# Designing a nanobody against a LysR-family regulator

The starting design was a nanobody (VHH) with no reliably predicted position on its target, a LysR-family regulatory helix-turn-helix protein from Actinomycetes.

Target sequence: MLDVTRLRVLDAVARLGSVTAAAKELHYTQPTASHHLARLEAETGARLLQRAGRRVRLTPAGQLLAGRAAEIIGRIDAAGNELAAHVGLTTGLVRLVLQRQLVCVW

Starting nanobody: QVQLVESGGGLVQAGGSLRLSCAASGRTDSIYRTAWFRQAPGKEREFVAAVNKLGGTDYADSVKGRFTISRDNAKNTVFLQMNSLKPEDTAVYYCAATDSLGEAGDPDDYDYWGQGTQVTVSS

Modelled complex:
């Protein structure tokens, strides 16, 4: 089963261009981010990253999984935003009701 | 192994719009990220926008909200829609591509470059 934490690391690497930058964004050390990527490769049986001279490249499998990871992370973020909006709306409604009671007492 | 050809440049009044195209040929399946850079006379080449194969985009602060980069995978073409053009946008616009990760805004991370297309914005 794919691990969401490891998918977040892969998605960040694909967007930011390095394991170090991904670790910084996610508030991990570089060794921790590298560990998540190594575990993801082991669990899937696929090489996801490879060296290309001075640069790092996503393998075809890496591109496939990073694309799916971005979709999964996007849905998680969307769900969080929807919940936050719902809580804010509910909180705002309570404030409005209290305001109306004060005005009506005049 | 990859050839890039820009088109769509020209002369336009301030406030106008242009759409640049970057058509790729050759081993286009290896392209991970395509970007637009621009260079005005006497200035350093500067990053404008990038899109990667996974749909991720990045923009220079000076063009956010006015420019939109997009890909048409079926045609191996990347577009730059430029709205609300200003005289400061006058430059030669270059398309660039890489098969690798790296910083979108660093020209040294791109291996393939087009010949450039002139965009001129008159006031």
């Amino acid at each position: 089963m794919l691990d969401v934490t490891r998918l977040r690391v892969l998605d960040a690497v694909a967007r930011l261009g390095s394991v170090t930058a991904a670790a910084k964004e996610l508030h991990y050390t570089q060794p921790t981010a590298s560990h998540h990527l190594a575990r993801l490769e082991a669990e899937t049986g696929a090489r996801l990253l490879q060296r290309a001279g001075r640069r790092v490249r996503l393998t075809p499998a890496g591109q496939l999984l990073a694309g799916r990871a971005a979709e999964i992370i996007g849905r998680i973020d969307a769900a969080g935003n929807e919940l936050a909006a719902h809580v804010g709306l509910t909180t705002g409604l309570v404030r409005l009701v209290l305001q109306r009671q004060l005005v009506c007492v005049w | 192994q990859v050839q890039l050809v820009e088109s769509g440049g020209g002369l336009v009044q301030a406030g106008g719009s242009l759409r640049l195209s970057c058509a790729a040929s050759g081993r286009t399946d290896s392209i991970y990220r395509t970007a637009w850079f621009r260079q005005a006379p006497g200035k350093e080449r500067e990053f404008v926008a990038a899109v990667n194969k996974l749909g991720g985009t990045d923009y220079a602060d000076s063009v956010k909200g006015r420019f939109t980069i997009s890909r048409d995978n079926a045609k191996n073409t990347v577009f730059l829609q430029m709205n609300s053009l200003k005289p400061e946008d006058t430059a030669v616009y270059y398309c660039a591509a890489t098969d690798s990760l790296g910083e979108a805004g660093d020209p040294d991370d791109y291996d393939y470059w087009g010949q450039g297309t002139q965009v001129t914005v008159s006031s």

All structures and outcomes below were computed, and none was confirmed by experiment. Residues are numbered sequentially along each chain, without an antibody numbering scheme. Every swap was made in the binder's recognition loops (CDRs), and each design was built on the running best.

## Design 1: Y32G, S100A, L101K

With Y32G in CDR1 and S100A and L101K in CDR3, predicted binding was weaker than for the start. The swaps removed an aromatic ring, dropped a hydroxyl and added a positive charge. Neither version docked convincingly, so contacts could not explain the difference.

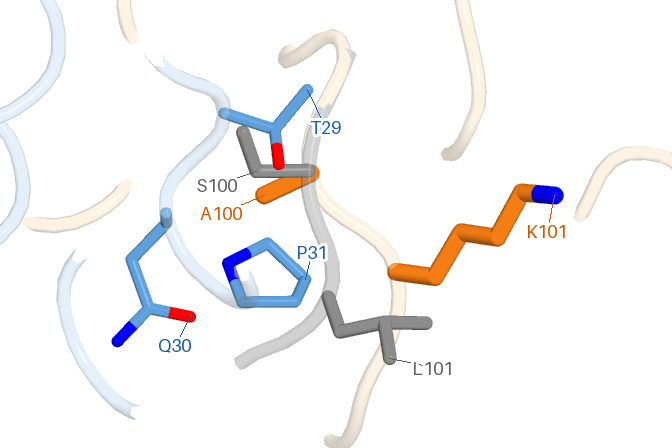
L101K and S100A near target Thr29, Gln30 and Pro31, with the old binder laid onto the new pose, old side chains gray, new ones orange and target residues blue. Only one of the repeated predictions is pictured each time, with dashes for its possible hydrogen bonds; the text goes by what most predictions agree on, which may be fewer bonds.

## Design 2: N52T

The CDR2 swap N52T increased predicted affinity, and this design became the running best. The nanobody now had a defined position, with its Thr52 packed against target Arg15 and Leu16 at the end of a helix and hydrogen-bonded to the Arg15 backbone. Threonine offers a methyl beside a hydroxyl, which plausibly served both roles.

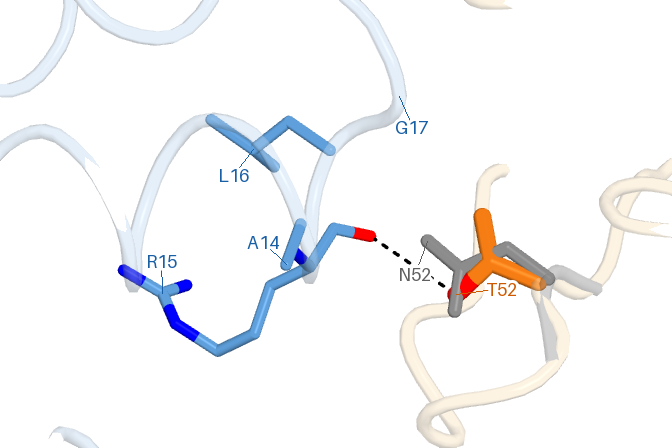
N52T beside target Ala14, Arg15, Leu16 and Gly17.

## Design 3: L101S

L101S was predicted to impair binding severely. Binder Leu101 had nestled against target Val13, Gly17 and Val56, forming a backbone-to-backbone hydrogen bond with Val56 in a strand. With serine, the binder had no dependable placement, suggesting that a small polar side chain could not cover this nonpolar patch.

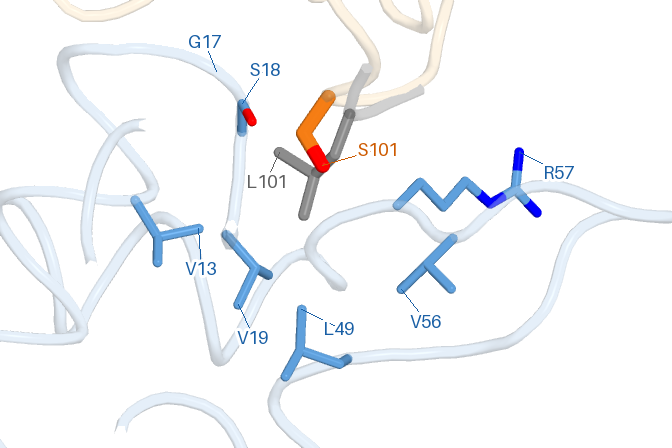
L101S laid onto the earlier pose, near target Val13, Gly17 and Val56.

## Design 4: D99E, L101V, D109N

Predicted affinity decreased sharply with the CDR3 swaps D99E, L101V and D109N. Binder Asp99 had formed a salt bridge with target Arg57, and the backbone of binder Asp109 had hydrogen-bonded to target Arg55. No clear pose survived. Valine may have been too short to replace leucine, although its effect was not isolated.

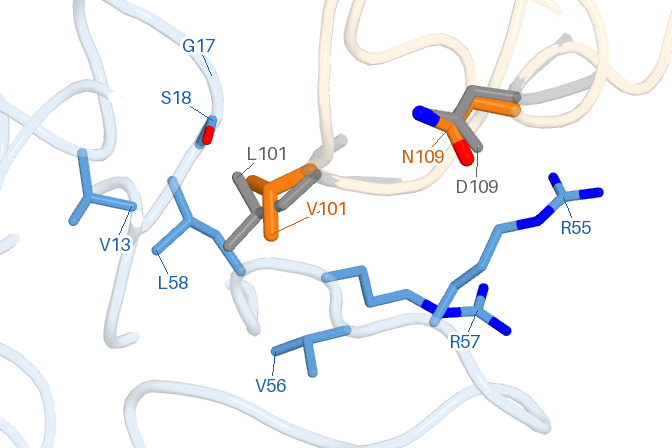
L101V and D109N with target Val13, Gly17, Arg55 and Val56.

## Design 5: G56S

G56S in CDR2 was predicted to boost binding and joined N52T in the running best. Binder Gly56 had only grazed target Arg15, whereas serine packed against it, and binder Leu101 also reached target Leu58. These gains apparently outweighed the loss of hydrogen bonds from binder Arg33 and Thr52 and of packing between binder Tyr32 and target Ala14.

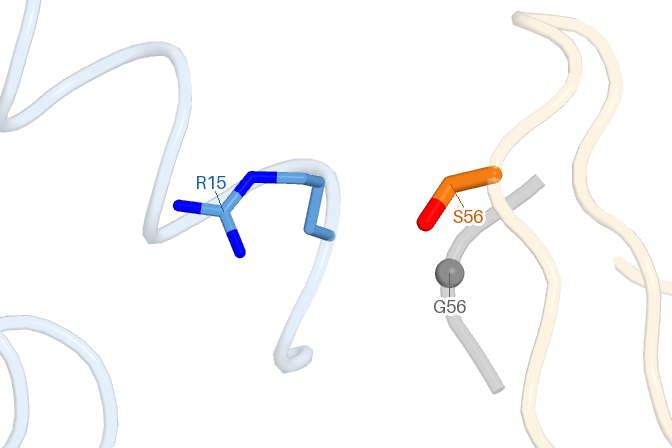
G56S next to target Arg15.

## Design 6: L54F, S56G, T98G

Together, L54F, S56G and T98G made predicted binding stronger, and all were carried forward, undoing the previous swap. In CDR2, Leu54 had packed only on target Ala66. Phenylalanine spanned target Ala14, Arg15, Gln63 and Ala66, its broad ring bridging two helical segments.

The binder's restored Gly56 made a backbone hydrogen bond with target Arg15, its Tyr32 engaged target Ala14 and Gly17 in place of Leu58, and its Gly98 gave up a faint contact with target Arg55. The ring was an attractive explanation, but could not be credited separately.

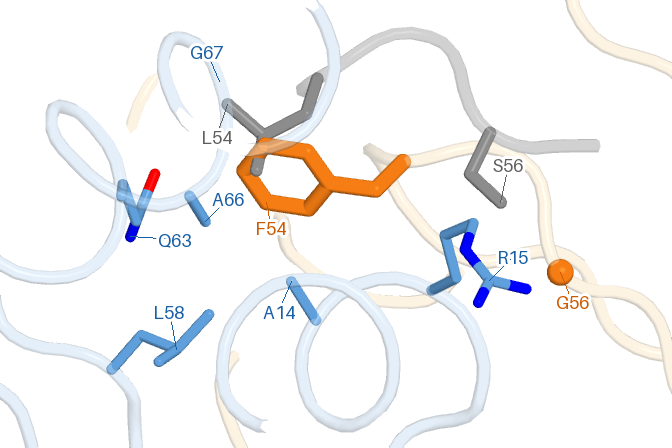
L54F and S56G with target Ala14, Arg15, Gln63 and Ala66.

## Design 7: R33S, L101R, D109Y

The combination of R33S, L101R and D109Y was predicted to diminish binding greatly. Binder Arg33 had hydrogen-bonded to the target Gly17 backbone, while binder Asp109 had only brushed target Arg55. The variant could not be placed reliably, perhaps because a charged arginine suited the leucine's nonpolar site poorly.

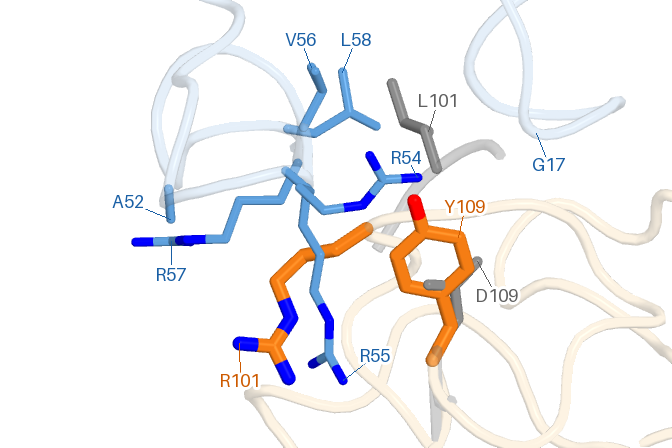
L101R and D109Y laid onto the earlier pose, near target Gly17, Arg55 and Val56.

## Design 8: L101Y

L101Y alone made predicted binding much weaker. Tyrosine kept leucine's contacts and added target Ala14, Arg57 and Leu58, while binder Asp106 and Asp109 gained salt bridges to target Arg54. However, binder Phe54 lost target Gln63 and Ala66, and binder Tyr32 stopped packing on target Ala14. The larger ring may have displaced the neighboring loops, so that new contacts came at the expense of overall fit.

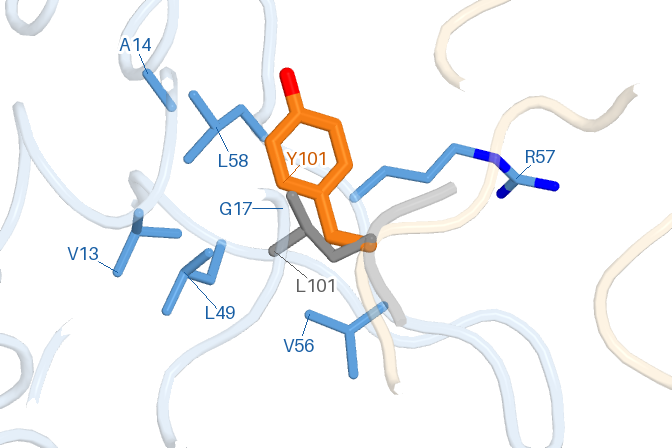
L101Y among target Val13, Ala14, Gly17, Val56, Arg57 and Leu58.

## Design 9: K53V, D99H, D109E

A large decrease in predicted affinity followed K53V, D99H and D109E. Valine could not replace the hydrogen bond from binder Lys53 to target Gln63. The new His99 packed on target Arg57, and Glu109 stayed marginal beside target Arg55. Binder Arg33 also lost its bond to target Gly17, and binder Leu101 slipped off target Val13, so the cost may have been spread over several loops.

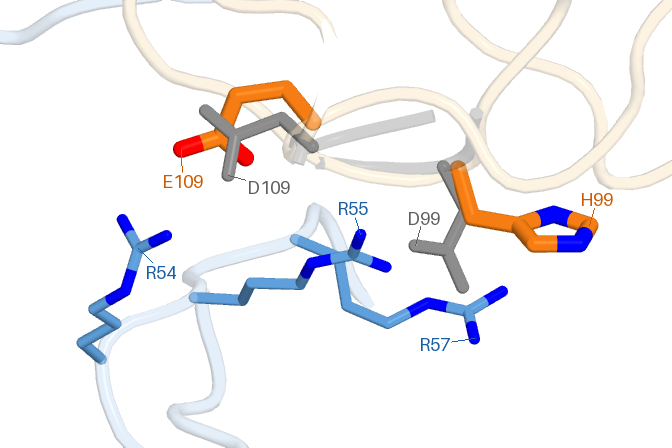
D99H and D109E near target Arg54, Arg55 and Arg57.

## Design 10: R33L

The CDR1 swap R33L was predicted to impair binding. Arginine had donated a hydrogen bond to the target Gly17 backbone, whereas leucine, whose side chain has no donor, found no lasting contact. A new bond from binder Thr52 to the target Ala14 backbone apparently did not compensate.

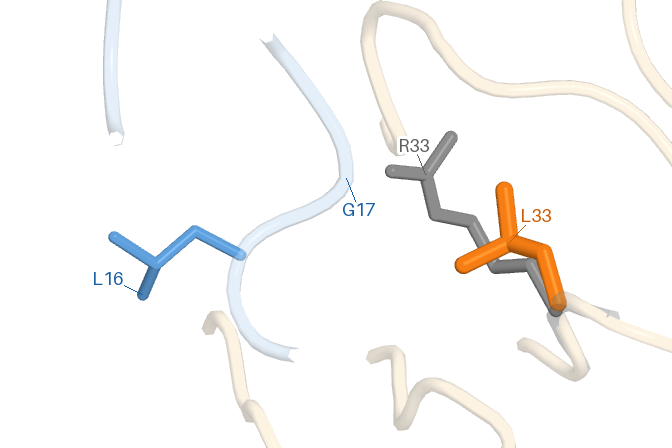
R33L beside target Leu16 and Gly17.

## Design 11: F54L, E103D, D109E

Predicted binding was far weaker after F54L, E103D and D109E. Binder Leu54 retained only target Ala14 from the ring's partners, and binder Tyr32 and Gly102 lost their hydrogen bonds to target Gly17. Both acidic swaps kept their charge and made little or no contact, which pointed to the missing ring as the likeliest cause without proving it.

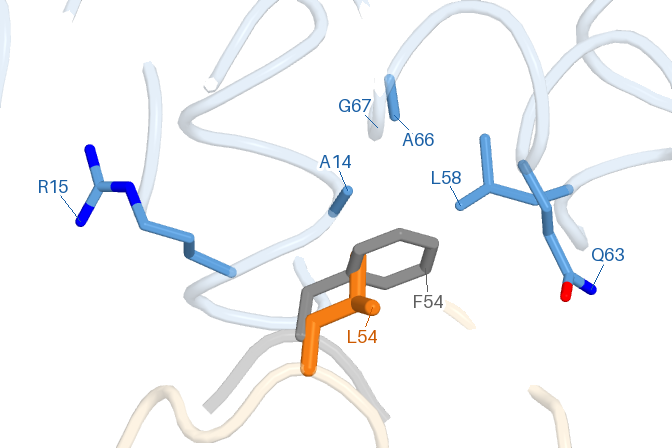
F54L with target Ala14, Arg15, Gln63 and Ala66.

## Design 12: Y32G, D99S, L101I

Y32G, D99S and L101I decreased predicted affinity steeply. Binder Tyr32 had packed on target Ala14 and Gly17 and hydrogen-bonded to their backbones, while binder Asp99 had made only glancing contacts. The variant lacked a trustworthy pose. Removing the ring could have left a gap, and isoleucine, which branches closer to the backbone than leucine, may have fitted differently.

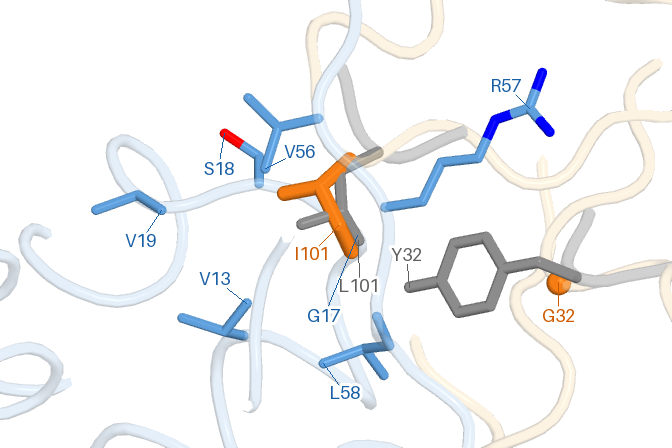
L101I and Y32G with target Val13, Gly17 and Val56.

## Design 13: F54W, G56W, L101Q

The swaps F54W, G56W and L101Q were predicted to diminish binding markedly, and the binder's position became uncertain. Its Phe54 and Gly56 had both lain against target Arg15, where two tryptophans might have been crowded. Glutamine also brought a polar amide to the leucine's nonpolar site, so the cause remained ambiguous.

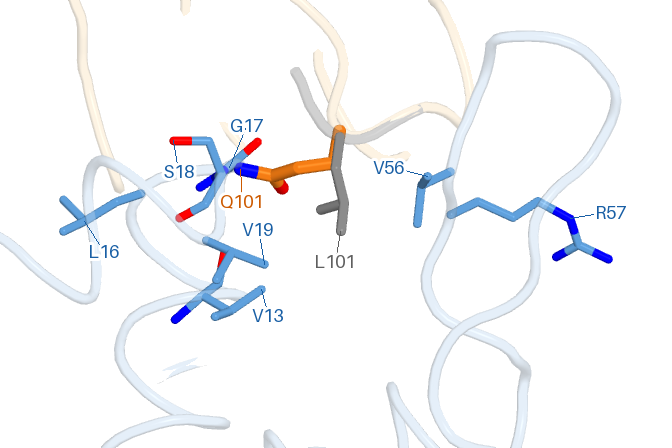
L101Q laid onto the earlier pose, near target Val13, Gly17 and Val56.

## Design 14: T52Y, L101W, G102L

With T52Y, L101W and G102L, predicted binding was much weaker. Binder Thr52, Leu101 and Gly102 had hydrogen-bonded to the backbones of target Arg15, Val56 and Gly17, respectively. Every swap added bulk where the chains came close, which may explain why no convincing complex emerged.

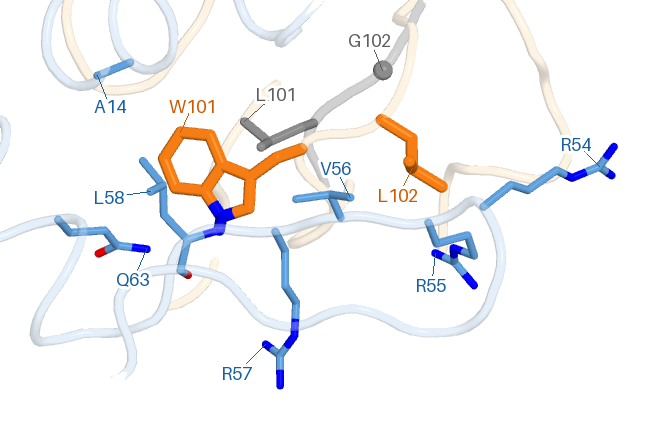
L101W and G102L with target Ala14, Arg55, Val56 and Arg57.

## Design 15: Y32Q, F54Y, G102L

Y32Q, F54Y and G102L were predicted to impair binding heavily, leaving no well-defined arrangement. Binder Tyr32 and Gly102 had both held target Gly17, and binder Phe54 had covered the adjacent helical surface. A lost ring, an added hydroxyl or a crowded backbone could each have contributed.

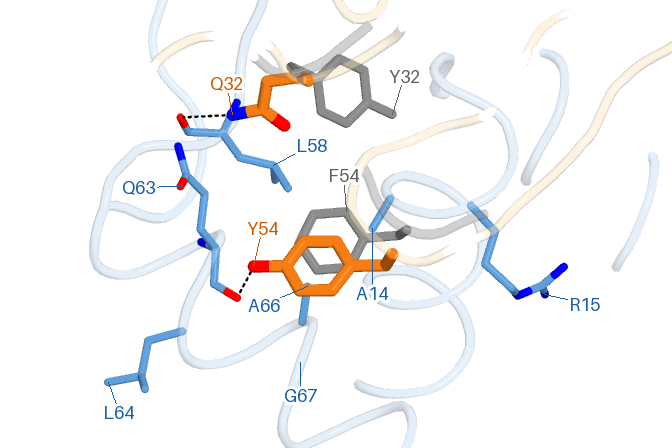
F54Y and Y32Q near target Ala14, Arg15, Gln63 and Ala66.

## Design 16: Y32F, S100Y, P107E

Predicted affinity increased with Y32F, S100Y and P107E, and this design replaced design 6 as the running best. Binder Phe32 gave up tyrosine's hydrogen bonds but still packed on target Ala14 and Gly17, suggesting that the hydroxyl was dispensable. Binder Ser100 had packed on target Arg55, and tyrosine added a hydrogen bond to that contact.

Binder Glu107 had no stable partner, although its charge may have complemented the target's arginines. Binder Arg33 and Thr52 gained bonds to the backbones of target Leu16 and Ala14, respectively. No single swap could be assigned the gain.

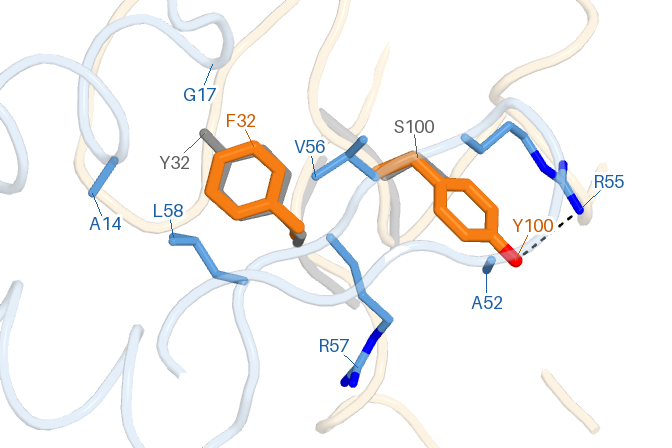
Y32F and S100Y with target Ala14, Gly17 and Arg55.

## Design 17: D99A

D99A left predicted binding essentially unchanged and was not kept. Binder Asp99 had formed a salt bridge with target Arg57, which alanine scarcely reached. Binder Tyr100 now packed on that arginine and may have compensated. Alternatively, the bridge may have been worth little, as is common for ion pairs that compete with water.

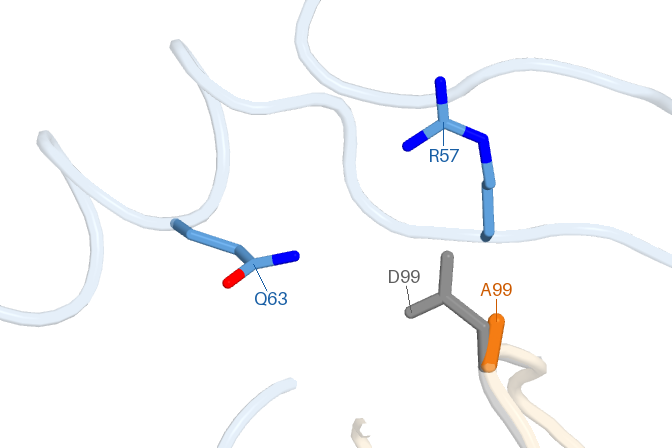
D99A with target Arg57 and Gln63.

## Design 18: D58S

Predicted affinity stayed about level with D58S in CDR2, and the running best was retained. Binder Asp58 had only skimmed target Leu16, and serine made no persistent contact, consistent with a position at the rim of the interface.

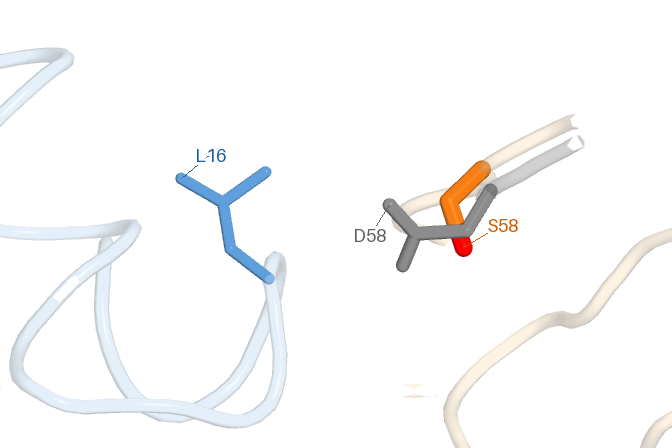
D58S near target Leu16.

## The final design: Y32F, N52T, L54F, T98G, S100Y, P107E

Design 16 was the best overall, with a confidently modelled interface and far stronger predicted binding than the start.

Final sequence: QVQLVESGGGLVQAGGSLRLSCAASGRTDSIFRTAWFRQAPGKEREFVAAVTKFGGTDYADSVKGRFTISRDNAKNTVFLQMNSLKPEDTAVYYCAAGDYLGEAGDEDDYDYWGQGTQVTVSS

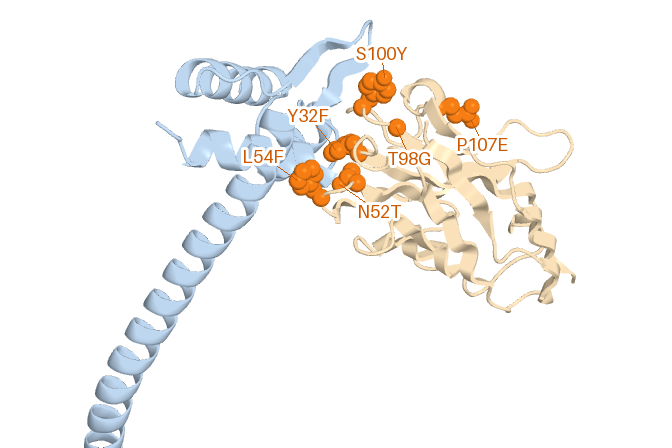
The whole final complex, with the target pale blue, the binder pale orange and side chains that differ from the start as orange spheres.

## What this target wants from a binder

The predictions favored a binder that wrapped the helix end and loop at target Val13 to Gly17 and reached the neighboring strand. At binder position 101 they favored leucine. Serine and tyrosine were each very costly alone, and every combination that replaced it also lost ground.

Around that leucine, they favored phenylalanine at binder position 54, an aromatic ring at 32, and Thr52 and Arg33 to hydrogen-bond with the target backbone. Binder Lys53 reached target Gln63, while small residues at binder positions 56 and 102 appeared to let the chains approach closely.

Target Arg54, Arg55 and Arg57 were met by the binder's Tyr100 and an acidic CDR3 containing Asp99, Asp106, Asp109 and Asp111, although Asp99 was replaceable. The predictions argued against changing binder Leu101 or removing the hydrogen-bond donor at 33 and, less directly, against shrinking position 54 or adding bulk at 52, 56 and 102.